Fitting a nanobody to a Hymenobacter DUF3846 protein

A surface that mixes oily and charged groups poses an awkward chemical problem. Covering the hydrophobic side chains pays, but stripping water from the neighbouring charges is costly unless the binder offers them new partners. This site on a DUF3846 domain-containing protein from Hymenobacter had just that mix, with valines, isoleucines and aromatic rings lying among glutamates, an aspartate and a lysine.

The target sequence: MPATATTYQPQLLDPHSAEPRTVSPANGRNFRLAELYQLLDCQTVEVVRLSDELILIIDEEGKFRQPAYLNLLATYLWYQHQPQARGVDSIVGRALLCHDKQFK

The starting nanobody: QVQLQESGGGLVQPGSSLRLSCAASGFDFKNYFMHWVRQAPGKGPEWVSSISSDGDYTNYATSVKGRFSISRDNPSKTLYLQMNSLRPEDSAVYYCARARGTYFTPNVEDLDYRGQGTQVTVSS

Predicted complex (target, then binder):
């Protein structure tokens, strides 16, 4: 059963950490762009959709930084929801896992 | 502003070849998956082919596999579709499209279409 946007606990997935870190939007509802830029250490973001409810928010330029670190957990989650990406693409850098309604 | 301009279509006989081009500007072309989609009159858009940003992954609809070849030249910001052994059922307007983000998407509805397309007509 999917959680509502107000009850879902966003998770920051870092390629250098085995454990997700729970984070919360500052306003209690959704992440603003400036907040996302700080969390993801970037200047522009894109969304990778997992389902109707769940998304990954990631650095739009992260695939092209040197070095670019594979995000194993985010990639694993992506493949579970979108098997067609397996063998084609993978997530790099930090990824914010959240509910679709927590992204404005 | 993202711009895509298709060219290279025409009227040809069955069995002929055509090479379509898509000139891109307004975005960092080398960072995006690119796609060819076609639309025949009275039909919905049909995915034809996709290519990864570095060109190492390509994929094709079963109806064109073995006959069509997608390629890209990142320095010139140009996407190509080589179409061989053309059939009447290949007749359509062909569009190039970019993914909305830099990551792979399997969904045609998530693609950006910016050009007018190029008409391919295959008739005897």
């Amino acid at each position: 059963m999917p959680a509502t946007a107000t009850t879902y606990q966003p998770q920051l997935l870092d390629p250098h950490s085995a454990e997700p870190r729970t984070v919360s939007p500052a306003n209690g509802r959704n992440f603003r762009l400036a907040e996302l830029y700080q969390l993801l250490d970037c200047q522009t973001v894109e969304v990778v959709r997992l389902s109707d409810e769940l998304i990954l928010i990631i650095d739009e330029e992260g695939k092209f930084r040197q070095p670019a670190y594979l995000n194993l957990l985010a990639t694993y989650l992506w493949y579970q929801h979108q098997p067609q990406a397996r063998g084609v693409d993978s997530i790099v850098g930090r990824a914010l896992l959240c509910h679709d309604k927590q992204f404005k | 502003q993202v711009q895509l301009q298709e060219s290279g279509g025409g009227l040809v006989q069955p069995g002929s070849s055509l090479r379509l081009s898509c000139a891109a500007s307004g975005f960092d072309f080398k960072n995006y998956f690119m796609h060819w989609v076609r639309q025949a009159p009275g039909k919905g858009p049909e995915w034809v082919s996709s290519i990864s940003s570095d060109g190492d992954y390509t994929n094709y609809a079963t109806s064109v596999k073995g006959r069509f070849s997608i390629s890209r030249d990142n320095p010139s910001k140009t996407l190509y579709l080589q179409m061989n052994s053309l059939r009447p059922e290949d007749s359509a307007v062909y569009y190039c499209a970019r993914a909305r983000g830099t990551y792979f998407t399997p969904n045609v509805e998530d693609l950006d279409y910016r050009g007018q397309g190029t008409q391919v007509t295959v008739s005897s």

Every structure and outcome here was predicted by computation, and none came from an experiment. Residues are numbered sequentially along each chain, not by an antibody scheme.

All three binding loops met the target at the start: CDR1 through N31 and F33, CDR2 through Y57, and CDR3 through T102, Y103, F104 and P106. Each variant was made from, and compared with, the best design so far, called the template.

1. The change Y57->W enlarged a CDR2 tyrosine that rested against V88 in a target loop. When it was introduced, what we saw was far looser predicted binding. No reliable bound arrangement emerged, so there were no new contacts to read. The double ring may have been too bulky for this spot, and the starting design remained the template.

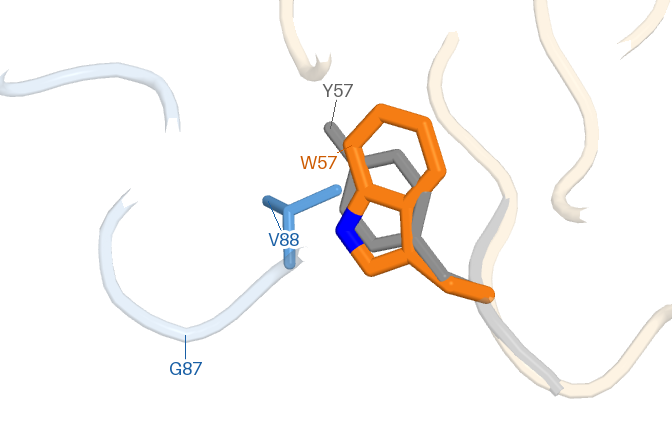
Y57->W laid onto the earlier design's pose near target G87 and V88, with the old side chain gray, the new one orange and target residues blue. The close-ups each come from a single predicted structure, whose polar contacts are dashed; some don't hold up in repeat predictions, and the text doesn't count them.

2. F104->N put a small amide in place of a CDR3 ring that lay against target W78, Q84, A85, V88 and D89, with its backbone hydrogen bonded to D89. This lowered predicted affinity sharply, and the nanobody could not be placed with confidence. Asparagine was probably too small and polar to cover this partly hydrophobic patch.

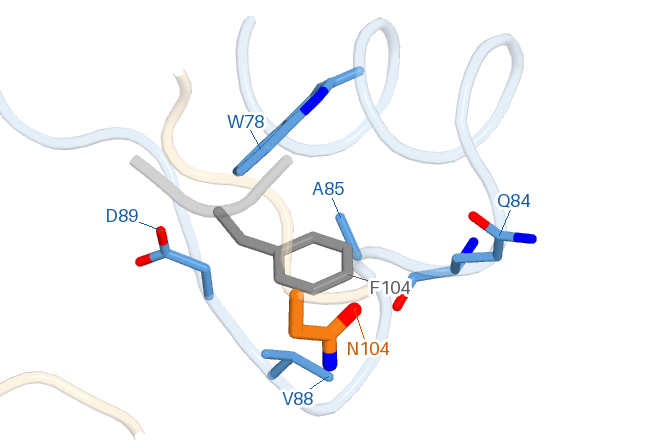
F104->N laid onto the earlier design's pose, with target W78, Q84, A85, V88 and D89.

3. Y57->K exchanged the tyrosine on target V88 for a flexible, positively charged side chain. In the modelled complex, this was an affinity-enhancing change. Lysine still touched V88, while binder N59 gained contact with V88 and a hydrogen bond to the backbone of target Q84. Binder P106 also reached target Q82. The slimmer side chain may have let its neighbours settle closer. K57 was carried forward in the new template.

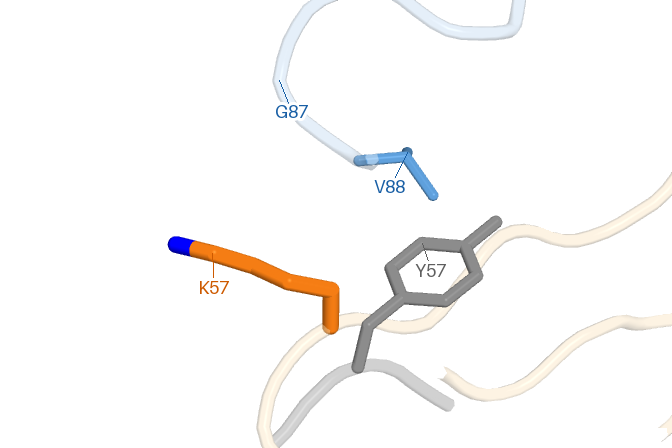
Y57->K beside target G87 and V88.

4. F104->V put a short, branched side chain in place of the ring, which in this template touched target Q84, A85, V88 and D89. With valine in place, predicted binding was far weaker than for the template, and no dependable complex was found. Valine kept the hydrophobic character but probably lacked the ring's reach and breadth.

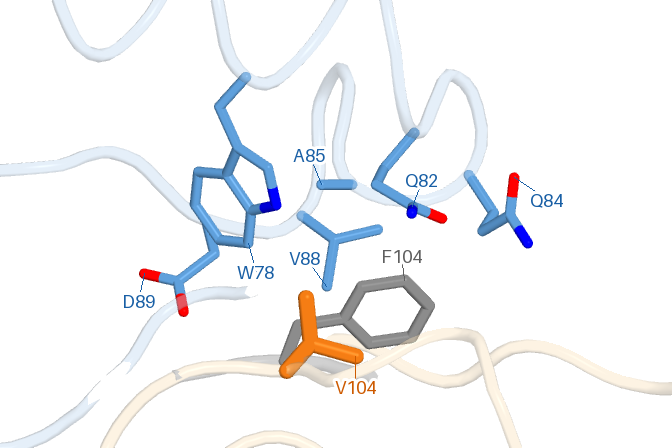
F104->V among target W78, Q82, Q84, A85, V88 and D89.

5. F104->L offered a longer aliphatic side chain to the same patch of target Q84, A85, V88 and D89. The predicted interaction suffered badly, again without a trustworthy pose. Leucine comes fairly close to phenylalanine in size and oiliness, which suggested that the flat aromatic shape itself mattered.

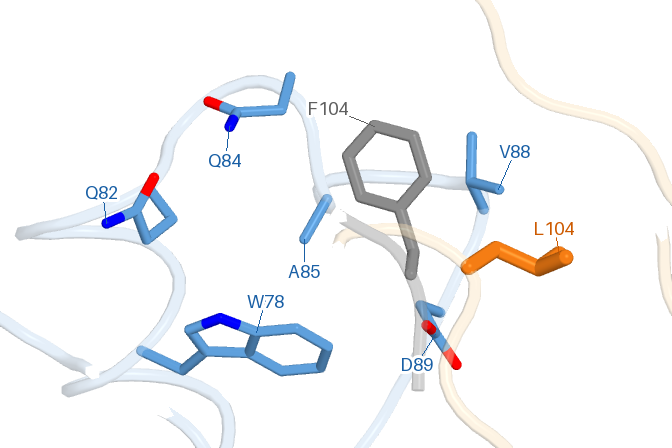
F104->L among target W78, Q82, Q84, A85, V88 and D89.

6. P106->D replaced a CDR3 proline that sat against target Q82 and Q84. By the model's reckoning, the variant was a far weaker binder than the template, and its position on the target was uncertain. Proline restricts the backbone, so losing it may have loosened the loop, although the added negative charge could also have been responsible.

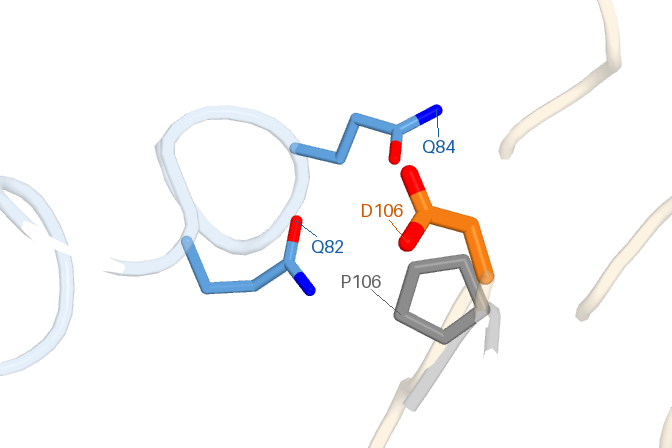
P106->D laid onto the earlier design's pose beside target Q82 and Q84.

7. N31->R gave CDR1 a long, positive side chain where asparagine had touched F64 on a target helix. Introducing it brought tighter predicted binding. Arginine kept the F64 contact and added a salt bridge to target E61. Its length probably let it lie along the ring while reaching a charge that asparagine could not. This variant, carrying R31 and K57, became the template.

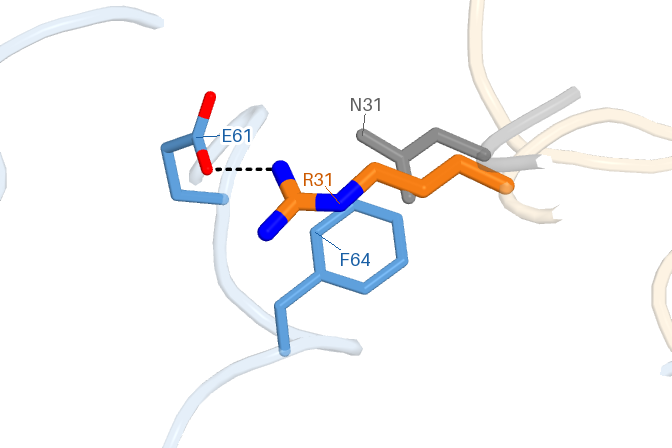
N31->R with target E61 and F64.

8. G101->L added a bulky side chain to a CDR3 glycine that only grazed target E46. The change cut predicted affinity steeply and left no convincing bound structure. There may have been too little room for leucine beside the target strand that carries E46.

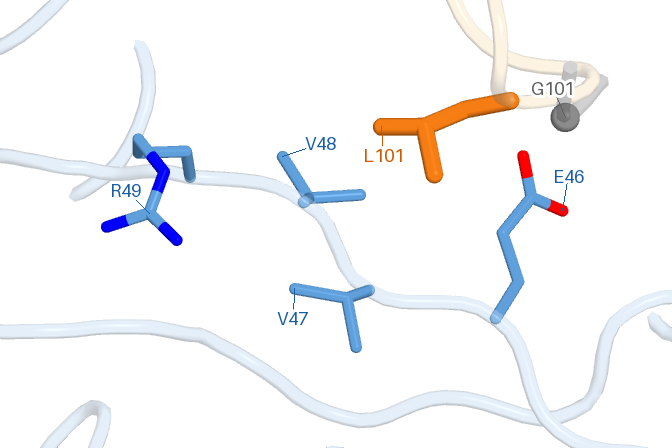
G101->L beside target E46, V47, V48 and R49.

9. F33->G removed the CDR1 ring that lay over target V88 and D89. This was predicted to be a strongly affinity-reducing change, and the model found no reliable placement. Glycine presumably left that part of the target loop uncovered, and may also have made CDR1 floppier.

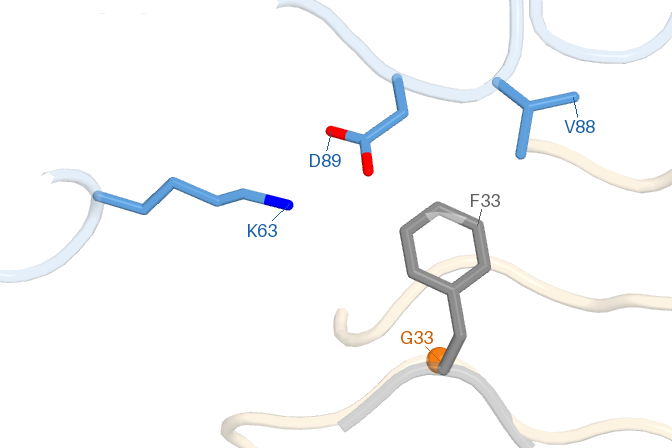
F33->G near target K63, V88 and D89.

10. Y103->N shortened a CDR3 tyrosine that nestled among target E46, V48, I58, K63, W78, S90 and I91 and hydrogen bonded to the backbone of V92. With asparagine there, computed binding was far weaker than for the template. The new residue hydrogen bonded to target D89 and the S90 backbone, and through its own backbone to E46, but of the old packing only V48 remained. Binder T102 also lost its backbone bond to target K63. New polar contacts apparently could not make up for a vacated pocket.

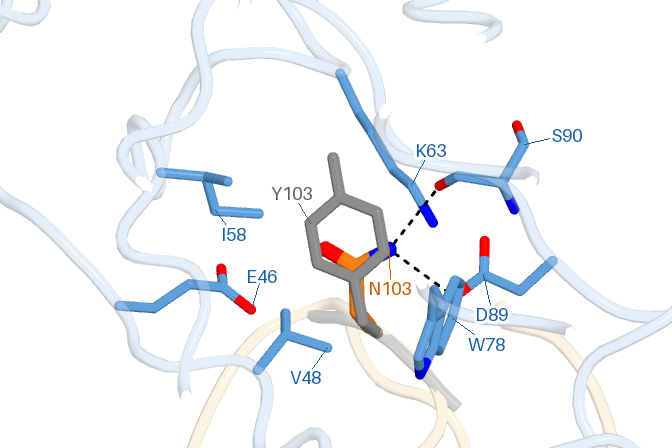
Y103->N among target E46, V48, I58, K63, W78, D89 and S90.

11. F33->Y added a hydroxyl to the ring covering target V88 and D89. The modelled interaction suffered greatly. Yet tyrosine kept both contacts and gained a hydrogen bond to the V88 backbone, so the contacts did not explain the result. The cost of taking the hydroxyl out of water was one possibility.

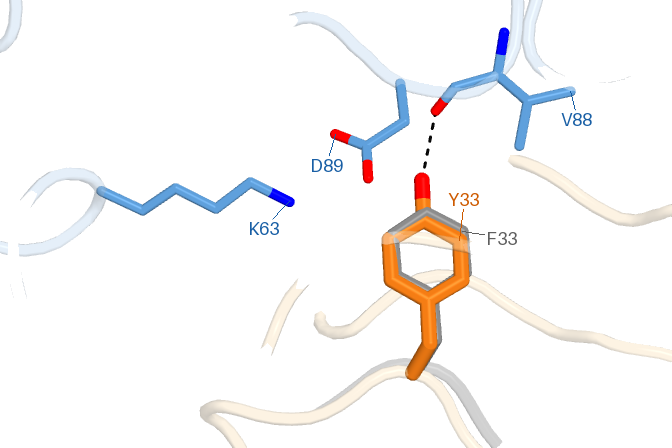
F33->Y near target K63, V88 and D89.

12. F33->H swapped the same phenylalanine, on target V88 and D89, for a smaller, polar ring. The model rated this variant a much weaker binder than the template. Histidine hydrogen bonded to D89 but gave up the packing, and binder N59 lost its hold on target Q84 and V88. In CDR3, Y103 traded target S90 for D89, and F104 gained target W78. Nonpolar cover at position 33 seemed to be worth more than a hydrogen bond.

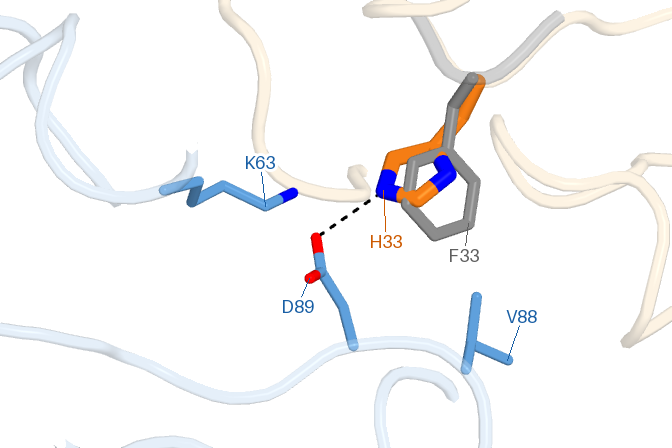
F33->H near target K63, V88 and D89.

13. G101->S and T102->H came together in CDR3. The glycine had only brushed target E46, while the threonine touched target F64, hydrogen bonded to E46, and made backbone hydrogen bonds with E46 and K63. When the pair was introduced, predicted binding tightened. Histidine kept all of threonine's interactions and also packed against E46, while serine lightly skimmed target E46, V47 and V48. A closer fit along that strand may have helped, but neither change was tried alone, so neither could take the credit. Both joined R31 and K57 in the template.

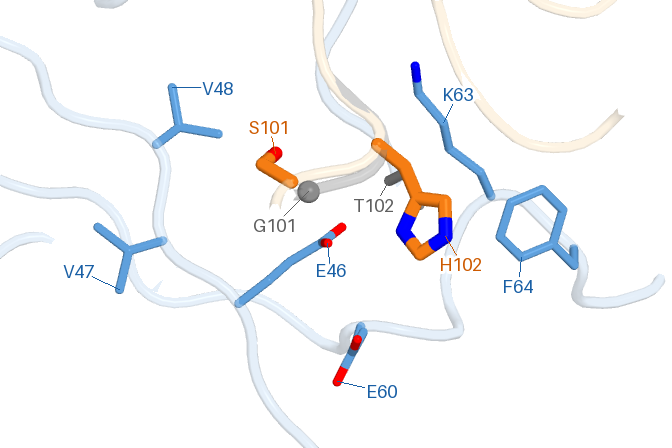
G101->S and T102->H with target E46, V47, V48, E60, K63 and F64.

14. F104->Y added a hydroxyl to the ring lying on target Q84, A85, V88 and D89. This lowered predicted affinity, though less drastically than the nonaromatic replacements had. Tyrosine preserved the local contacts, including the backbone bond to D89, but binder N59 parted from target Q84 and V88, and binder P106 from target Q82. Making room for the hydroxyl may have nudged those neighbours away.

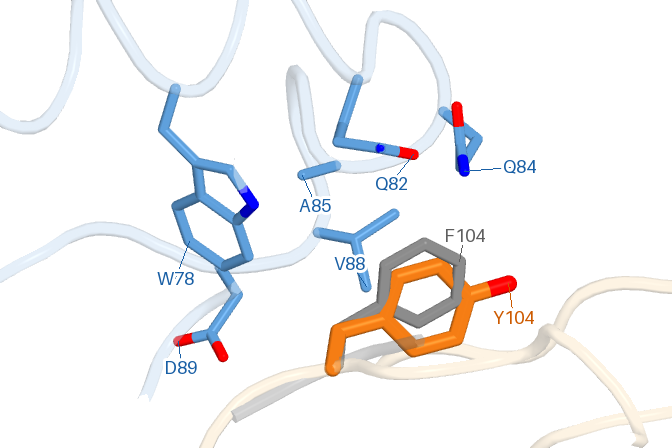
F104->Y among target W78, Q82, Q84, A85, V88 and D89.

15. K57->Y restored the original CDR2 residue where lysine touched target V88. For the modelled complex, this was an affinity-reducing change. Tyrosine still met V88, but binder N59 lost the contacts with target Q84 and V88 that had arrived with lysine. That supported the idea that K57 helped through its neighbour, and lysine stayed.

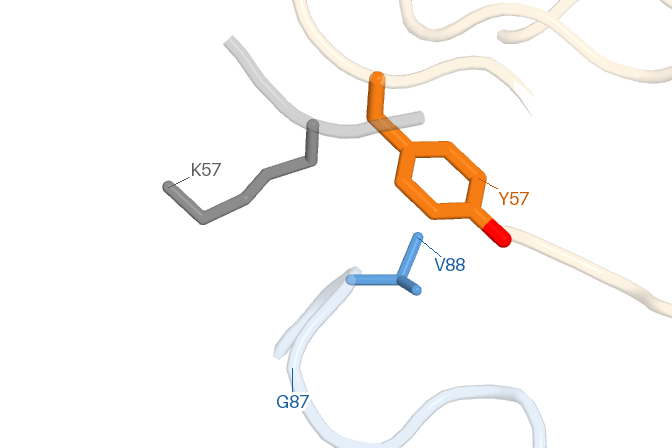
K57->Y beside target G87 and V88.

16. H102->E put an acid in place of the histidine that hydrogen bonded with target E46 and K63 and lay against E46 and F64. With glutamate in place, expected binding was far weaker than for the template, and no credible pose emerged. Repulsion from E46 was a likely cause, despite the positive K63 nearby.

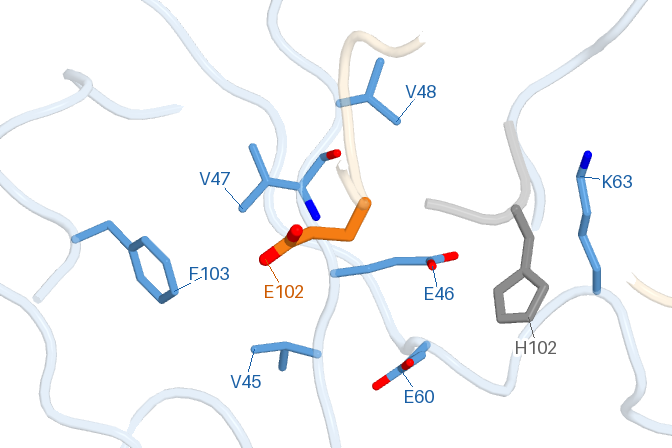
H102->E laid onto the earlier design's pose, near target residues including E46, V48, E60 and K63.

17. F33->W enlarged the CDR1 ring over target V88 and D89. The predicted interaction suffered. Tryptophan kept both contacts and added a hydrogen bond to D89, but binder N59 came away from target Q84 and V88, and binder Y103 from target E46. The larger ring seemed to fit only at the expense of the surrounding interface.

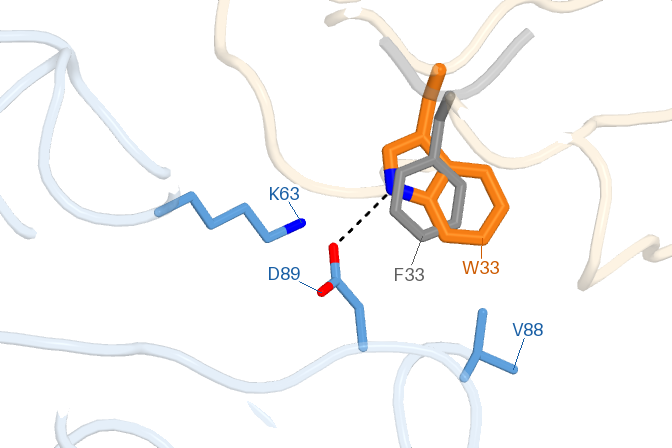
F33->W near target K63, V88 and D89.

18. F33->L replaced the ring on target V88 and D89 with a branched hydrocarbon. By the model's reckoning, the variant bound more weakly than the template. Leucine touched D89 but no longer V88, although binder F104 gained contact with target W78. It probably supplied suitable chemistry with too little reach, and phenylalanine was kept.

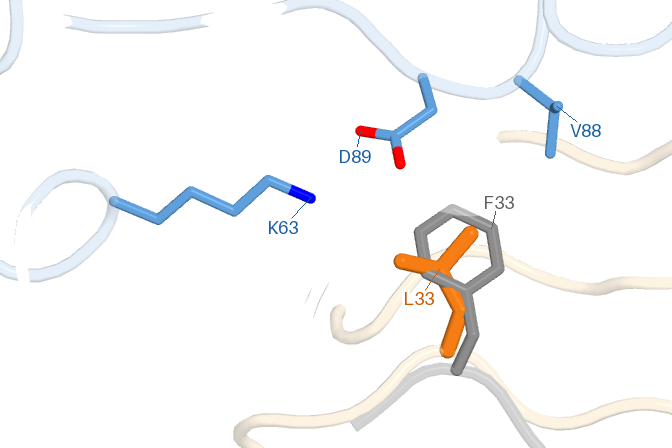
F33->L near target K63, V88 and D89.

The best design overall was variant 13, which carried N31->R, Y57->K, G101->S and T102->H. It was predicted to bind far better than the starting nanobody, and its interface was modelled with confidence.

The final sequence: QVQLQESGGGLVQPGSSLRLSCAASGFDFKRYFMHWVRQAPGKGPEWVSSISSDGDKTNYATSVKGRFSISRDNPSKTLYLQMNSLRPEDSAVYYCARARSHYFTPNVEDLDYRGQGTQVTVSS

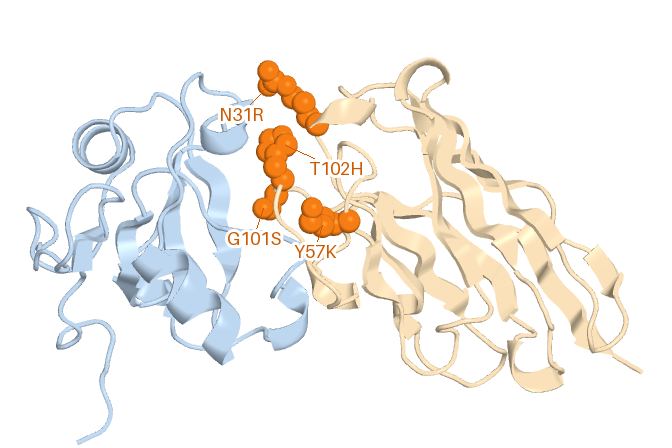
The whole final complex, with the target pale blue, the binder pale orange and the side chains that differ from the start shown as orange spheres.

For this target, the predictions favored an aromatic core of binder F33, Y103 and F104. Y103 filled the pocket around target V48, I58, W78 and I91 and bonded to the V92 backbone, while the two phenylalanines covered the target loop at V88 and D89. At both 33 and 104, plain phenylalanine beat every alternative tried, whether smaller, larger or more polar.

Around that core, they favored a long, positive side chain at binder position 31 to reach target E61, and a slender lysine at 57, which appeared to let binder N59 meet target Q84 and V88. In CDR3, they favored a small serine at 101 paired with histidine at 102 beside target E46, and proline kept at 106. They argued against bulk at 57 or 101, acids at 102 or 106, and giving up a well-fitted ring for an extra hydrogen bond.